The target is a PQQ-binding-like beta-propeller repeat protein from Thermococcus, possibly a single domain of it.

Target sequence: MVFDVVSTEKGILLAGERDGEFYVAKLGEKNEINWEKSFENGAAIVLEPVKRGILVGGELHGRAVLVKISKEGELLWKKELWENGWIQVVKQDGDRLFAAGVIESEGKGYMGIEFLKEGIL

Starting nanobody, numbered sequentially: QVQLVESGGGLVQAGGSLRLSCAASGRTFSIFAMGWFRQAPGKERESVAAIRWFGGSTHYADSVKGRFTISRDNSKNTVYLQMNSLKPEDTAVYYCAAVEVPGVLTEETAQYWGQGTQVTVSS

Computed backbone of the complex, before any changes:
């Protein structure tokens, strides 16, 4: 399944899931796969290209996560933001960055938001 | 558009077990969560169990914790409810439900409903 598509200068980025795994891919101008990565159980839900890579929000093993990958598809870091839920918004506003999504507790959803330090870009 | 079809209901004695199935068909590639609700005679419909399609996070009503288990088979677009140690209070019509967009499955957020399957637990 595909949750987000972002245009780049030379193609497109895809975020989604494949066979129950967190999935990110880059396609070239002719829709050829330049690279693809599958991780652990979960889903990549949102993409935010940044100066030194790509931020990917979603869930891994039911936990809300933010993942940074290189423009070549290599994992740089991952960070759990909260224990049950997912990230579905990542935005830059100048030097500021935030991630937002859903915290699931007792069968109900609540808004979660995390403001990120400038150095994460 | 998604269609949900429940199966596996029936009559069982107290202490017994049943396994319900819910098969999703149609545009199932957009399902984010599925789950089970039940409605006993004269009562409001209540949540029983839910599972997020990706990552597999689950939630159970307090009344069924430890007795019921929800599971999924993504290859068949199907969820299951294994119901053990059944009590007469579990007698109800059991409904499968689904939500397509990222969201927690509740009665208010559910976009698709099955027609229901009767479960009757005798003393």
């Amino acid at each position: 399944m595909v949750f987000d598509v972002v245009s780049t200068e030379k193609g497109i980025l895809l975020a989604g899931e494949r066979d129950g795994e967190f999935y990110v891919a880059k396609l070239g101008e002719k829709n050829e796969i330049n690279w693809e990565k599958s991780f652990e159980n979960g889903a990549a839900i949102v993409l935010e290209p940044v100066k030194r890579g790509i931020l990917v929000g979603g869930e891994l093993h039911g936990r809300a996560v933010l993942v940074k990958i290189s423009k070549e598809g290599e994992l740089l870091w991952k960070k759990e933001l909260w224990e049950n839920g997912w990230i579905q918004v990542v935005k830059q506003d100048g030097d500021r960055l935030f991630a937002a999504g859903v915290i699931e507790s007792e069968g109900k959803g609540y808004m979660g938001i995390e403001f990120l330090k400038e150095g994460i870009l | 558009q998604v269609q949900l079809v429940e199966s596996g209901g029936g009559l069982v004695q107290a202490g017994g077990s049943l396994r319900l199935s819910c098969a999703a068909s149609g545009r199932t590639f957009s399902i984010f969560a599925m789950g089970w609700f039940r409605q006993a005679p004269g009562k409001e419909r209540e949540s029983v169990a839910a599972i997020r399609w990706f990552g597999g996070s689950t939630h159970y009503a307090d009344s069924v914790k430890g007795r019921f288990t929800i599971s999924r088979d993504n290859s068949k677009n199907t969820v299951y409810l294994q119901m053990n140690s059944l009590k007469p209070e579990d007698t109800a019509v059991y409904y499968c439900a689904a939500v397509e967009v990222p969201g927690v499955l509740t009665e208010e957020t559910a976009q698709y409903w099955g027609q229901g399957t009767q479960v009757t637990v005798s003393s």

All structures here are computed, so every effect on binding is a prediction rather than a measurement.

Problem: How does the nanobody replacement S57R, in CDR2, compare with the starting design?

Solution: It is a far poorer predicted binder. Ser57 hydrogen-bonds to target Asn84, while the arginine design cannot be placed reliably, leaving no contacts to explain the drop. The starting design remains the template, the best so far and the basis for the next design.

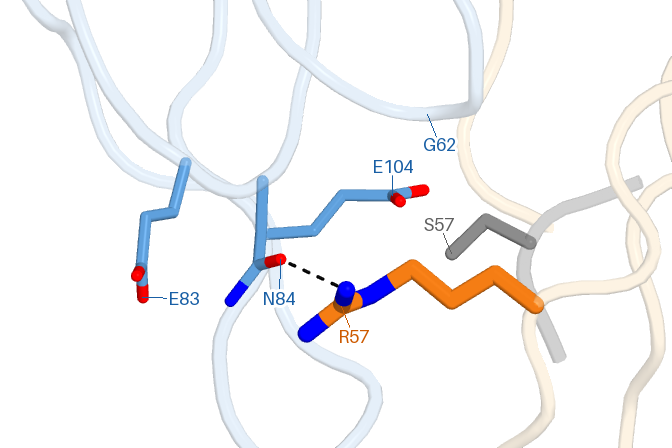
S57R near target Glu83 and Asn84, with the old side chain gray, the new one orange and target residues blue. Dashes in these pictures mark polar contacts in a single prediction; some don't hold up in repeat predictions, and the text doesn't count them.

Problem: What does T106E in CDR3 do?

Solution: The modelled interaction gets stronger. Thr106 only grazes target Gly107, whereas glutamate packs against target Lys108 and hydrogen-bonds to the backbone of Gly109. Its extra reach probably helps it engage this stretch. The template now includes T106E.

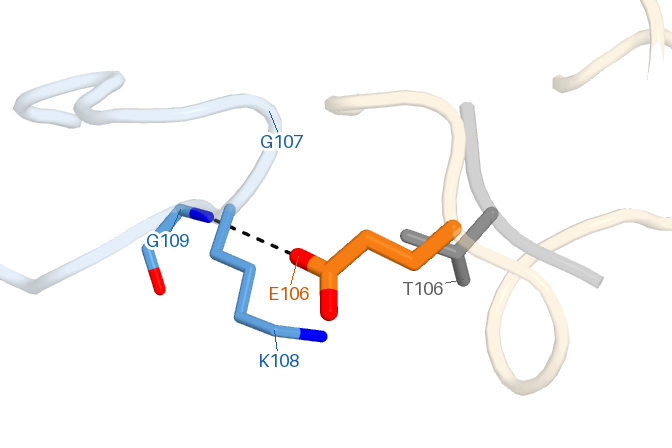
T106E beside target Gly107, Lys108 and Gly109.

Problem: How do H59N in CDR2 and G103V in CDR3 fare together?

Solution: The design scores below the template. His59 lies against target Glu106 and Gly107, hydrogen-bonding to the latter's backbone. Asparagine trades these contacts for a hydrogen bond to target Glu104, and nanobody Arg52 gains packing with target Glu59. Position 103 just brushes target Trp86 either way. Losing the ring may be costly, but neither replacement is isolated.

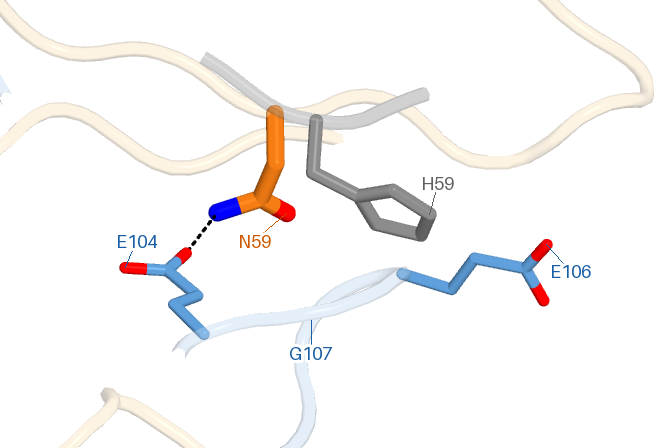
H59N with target Glu104, Glu106 and Gly107.

Problem: What follows from V104I and E106T, both in CDR3?

Solution: The pair is inferior by the score. Val104 rests against target Trp86, Glu104 and Gly107 through Gly109. Isoleucine adds target Val102 but loses Gly107 and Lys108, while Thr106 makes no lasting contact and nanobody Ser30 picks up target Met1. Undoing the helpful glutamate could explain the decline, leaving isoleucine's effect uncertain.

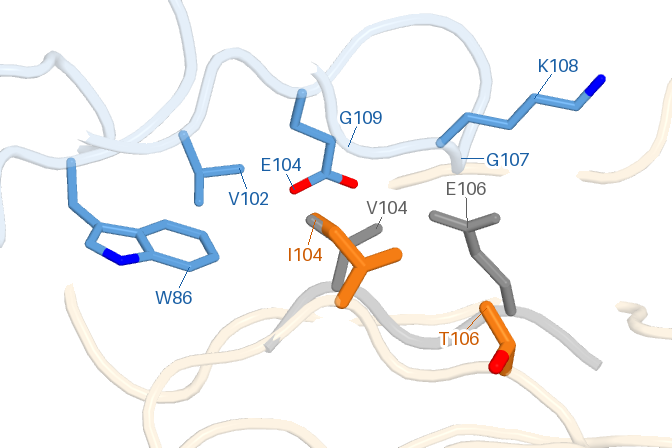
V104I and E106T near target Trp86, Val102, Lys108 and Gly109.

Problem: What happens with R52L in CDR2, plus G103N and V104L?

Solution: The modelled interaction gets much weaker, with no dependable pose. The template's Arg52 forms salt bridges with target Glu59 and Glu104, hydrogen-bonds to Asn84 and the Gly62 backbone, and packs against Trp86. Leucine cannot supply those polar bonds, a plausible cause, although both CDR3 replacements also alter residues next to target Trp86.

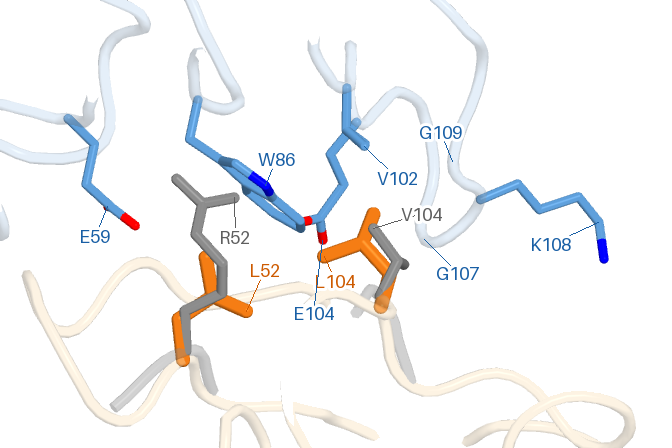
V104L and R52L overlaid on the template's pose, near target Glu59, Trp86 and Glu104.

Problem: How does the template respond to F54Y and G55L in CDR2?

Solution: The result scores far below it and has no reliable placement. Phe54 packs against target Met1, Phe3, Glu17 and Ala43, while Gly55 lightly touches target Gly42, Glu59, His61 and Gly62. An added hydroxyl or a bulky leucine might crowd this area.

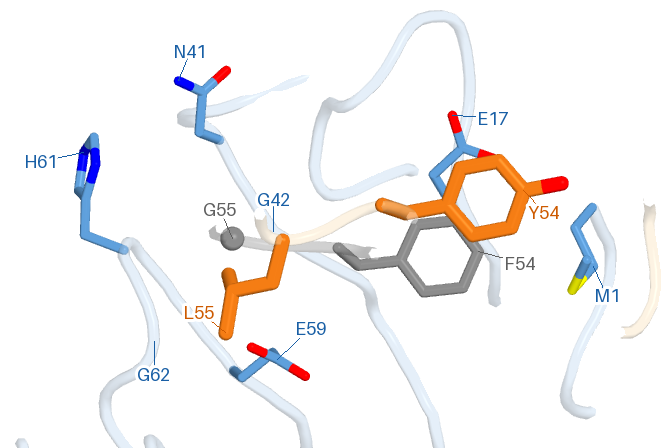
F54Y and G55L on the template's pose, near target Met1, Glu17, Glu59 and His61.

Problem: What comes of combining R52S with P102K and V104S in CDR3?

Solution: This is a much poorer predicted binder, and its pose is uncertain. All three original residues pack against target Trp86. The serines offer less surface, lysine puts a charge beside the ring, and Arg52's salt bridges become impossible. Any of these could contribute.

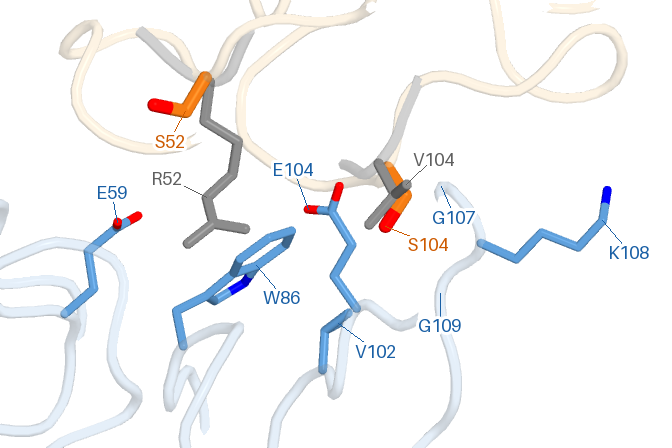
R52S and V104S on the template's pose, near target Glu59, Trp86 and Glu104.

Problem: Where does F29Y in CDR1, paired with G55E, rank?

Solution: It is far inferior by the score, without a trustworthy pose. Phe29 only skims target Met1. Glutamate at 55 would sit near target Glu59, so charge repulsion is a reasonable but unproven explanation.

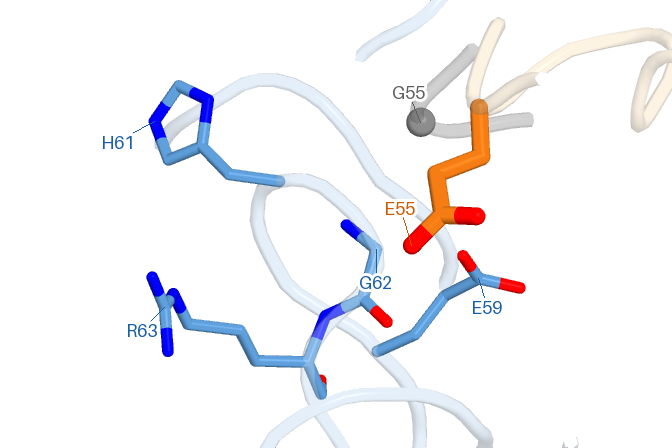
G55E on the template's pose, beside target Glu59, His61 and Gly62.

Problem: What is the effect of S30N and F32S in CDR1?

Solution: The modelled interaction weakens sharply, and no clear pose emerges. Ser30 hardly meets target Met1, but Phe32 packs against target Trp86. Losing that aromatic contact seems the likelier cause.

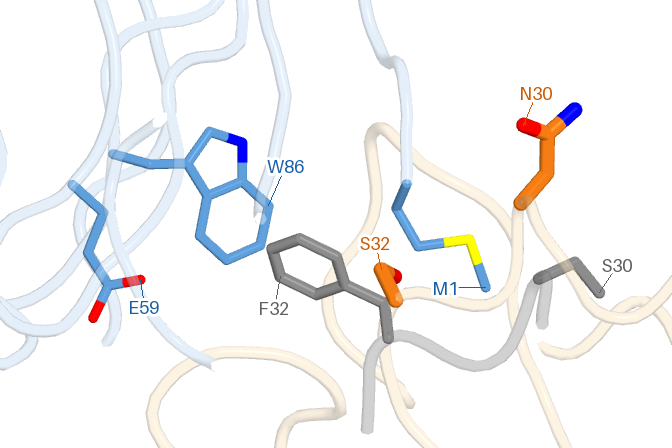
F32S and S30N with target Met1, Glu59 and Trp86.

Problem: How does a design with F32Q and P102L perform?

Solution: It scores far below the template. Phe32 and Pro102 both lie against target Trp86. Leucine extends that packing to target Ile45 and Gln88, but glutamine only grazes Trp86 and Glu59. This again suggests that the ring at 32 matters.

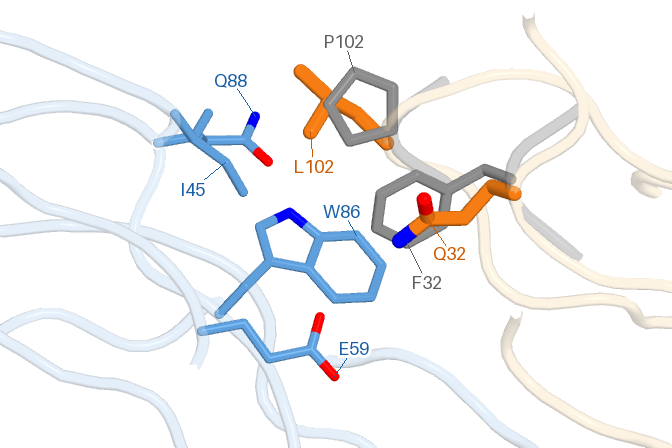
P102L and F32Q with target Ile45, Glu59, Trp86 and Gln88.

Problem: What do G55S and S57R do together?

Solution: They give a better predicted binder, and both enter the template. Ser55 hydrogen-bonds to target Glu59, which glycine merely brushed. Arg57 gives up serine's hydrogen bond to target Asn84 but packs against Gly62 and Asn84, forming a salt bridge and a backbone hydrogen bond with Glu83.

S57R alone scored far below the starting design, so context matters. Ser55 may steady the loop for arginine, though Glu106 is also present now and G55S is never tested alone.

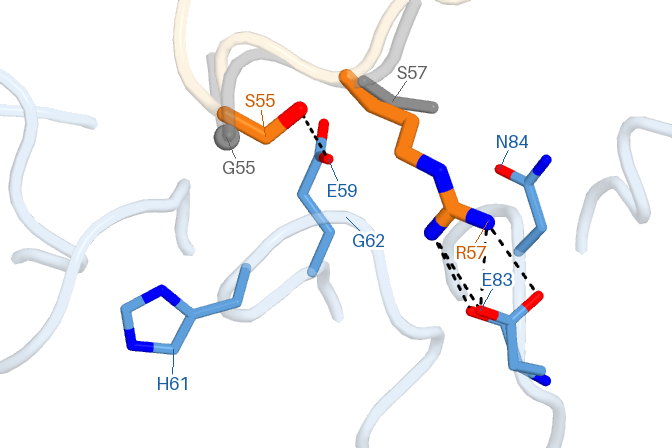
S57R and G55S with target Glu59, Gly62, Glu83 and Asn84.

Problem: What results from F54L and S55A?

Solution: The modelled interaction becomes much weaker. Phe54 contacts target Met1, Phe3, Glu17, Gly42 and Ala43, and leucine retains only Glu17. Ala55 lacks the hydroxyl that bonded to target Glu59, and its backbone bonds to target Asn41 instead.

The loop appears to shift. Nanobody Arg52 loses target Gly62 and Asn84 and pairs with Glu17, Arg57 gains target Asn41 and Glu59, and Phe32 leaves target Ile45. The new contacts apparently do not compensate.

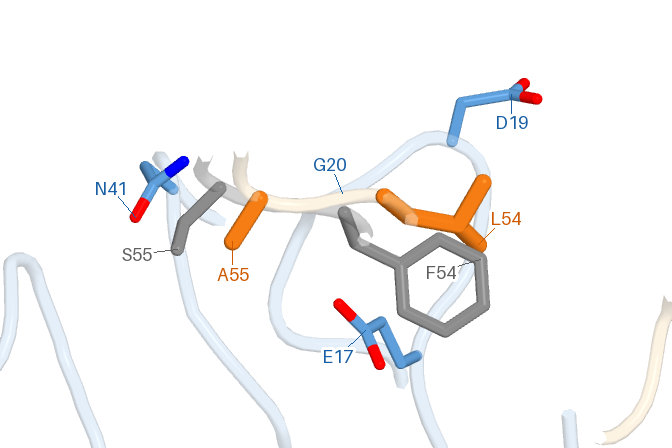
F54L and S55A near target Glu17 and Asn41, with the old binder laid onto the new pose.

Problem: How does H59Y fare alongside V101M and P102L in CDR3?

Solution: The design is superior by the score and becomes the template. Tyr59 keeps histidine's packing against target Glu106 and Gly107, without the backbone hydrogen bond. Met101 reaches target Met1 and Phe3, where valine had no stable contact. Leu102 adds target Ile45 and Gln88 to proline's Phe3 and Trp86.

Nanobody Ser55 also gains packing with target Glu59, while Phe32 loses target Ile45 and Phe54 loses target Ala43. Fuller hydrophobic coverage probably helps, but no single replacement can take the credit.

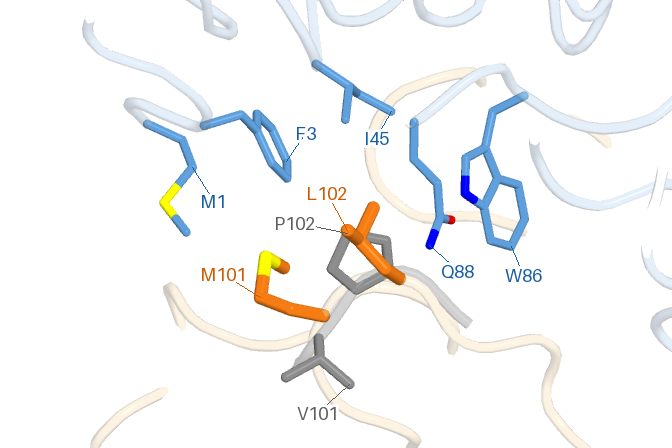
P102L and V101M with target Met1, Phe3, Ile45, Trp86 and Gln88.

Problem: What do R52E and R57Q do to this template?

Solution: They make a far poorer predicted binder with no dependable pose. The arginines form salt bridges with target Glu59, Glu104 and Glu83. Removing both positive charges and adding a negative one probably mismatches this acidic surface.

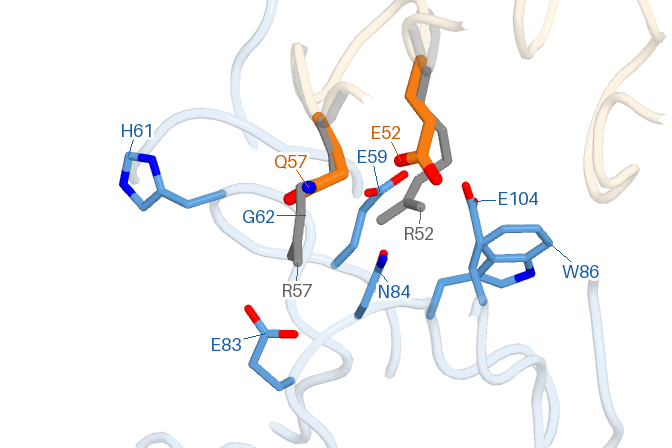
R52E and R57Q on the template's pose, near target Glu59, Glu83 and Glu104.

Problem: How does the combination F54V, S55H and V104M rank?

Solution: It scores far below the template and cannot be placed confidently. Val54 may fall short of target Met1 and Phe3, His55 may be too large beside target Glu59, and Met104 may fit poorly against target Trp86. Their effects cannot be separated.

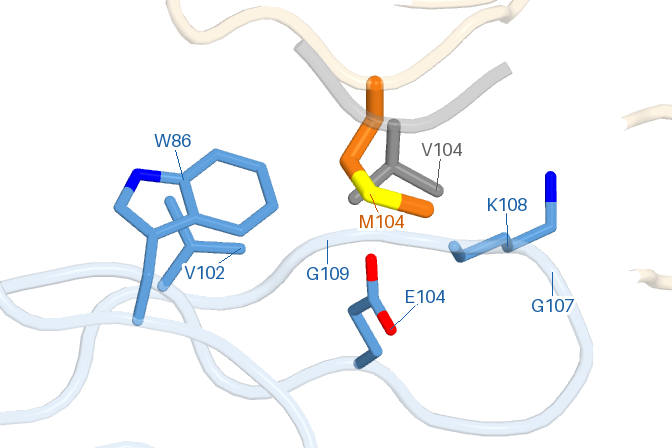
V104M with target Trp86, Glu104, Lys108 and Gly109.

Problem: What does V104Y do alone?

Solution: The modelled interaction gets far weaker, and the pose is unresolved. Val104 nestles among target Trp86, Glu104, Lys108 and Gly109, a space that probably cannot hold tyrosine's ring.

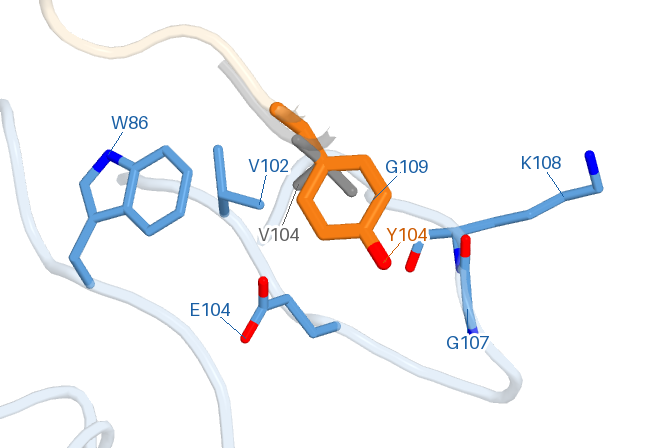
V104Y with target Trp86, Glu104, Lys108 and Gly109.

The best design overall carries G55S, S57R, H59Y, V101M, P102L and T106E. It scores far above the start and has a confidently predicted interface.

Final sequence: QVQLVESGGGLVQAGGSLRLSCAASGRTFSIFAMGWFRQAPGKERESVAAIRWFSGRTYYADSVKGRFTISRDNSKNTVYLQMNSLKPEDTAVYYCAAVEMLGVLEEETAQYWGQGTQVTVSS

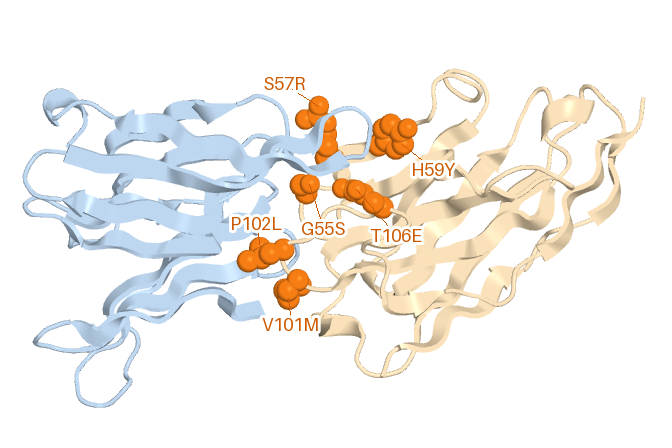
The final complex, with the target pale blue, the binder pale orange and side chains that differ from the start as orange spheres.

The predictions favor hydrophobic cover for target Met1, Phe3, Ile45 and Trp86, supplied by nanobody Phe32, Phe54, Met101 and Leu102, with a compact valine at 104. Target Glu59, Glu83 and Glu104 suit Arg52 and, in the company of a small hydrogen-bonding Ser55, Arg57. Along target residues 106 to 109, the favored partners are a ring at nanobody position 59 and glutamate at 106.

The predictions argue against removing Arg52, replacing the phenylalanines at 32 or 54, putting bulk or negative charge at 55, and enlarging Val104. Of these warnings, only tyrosine at 104 rests on a replacement tested alone.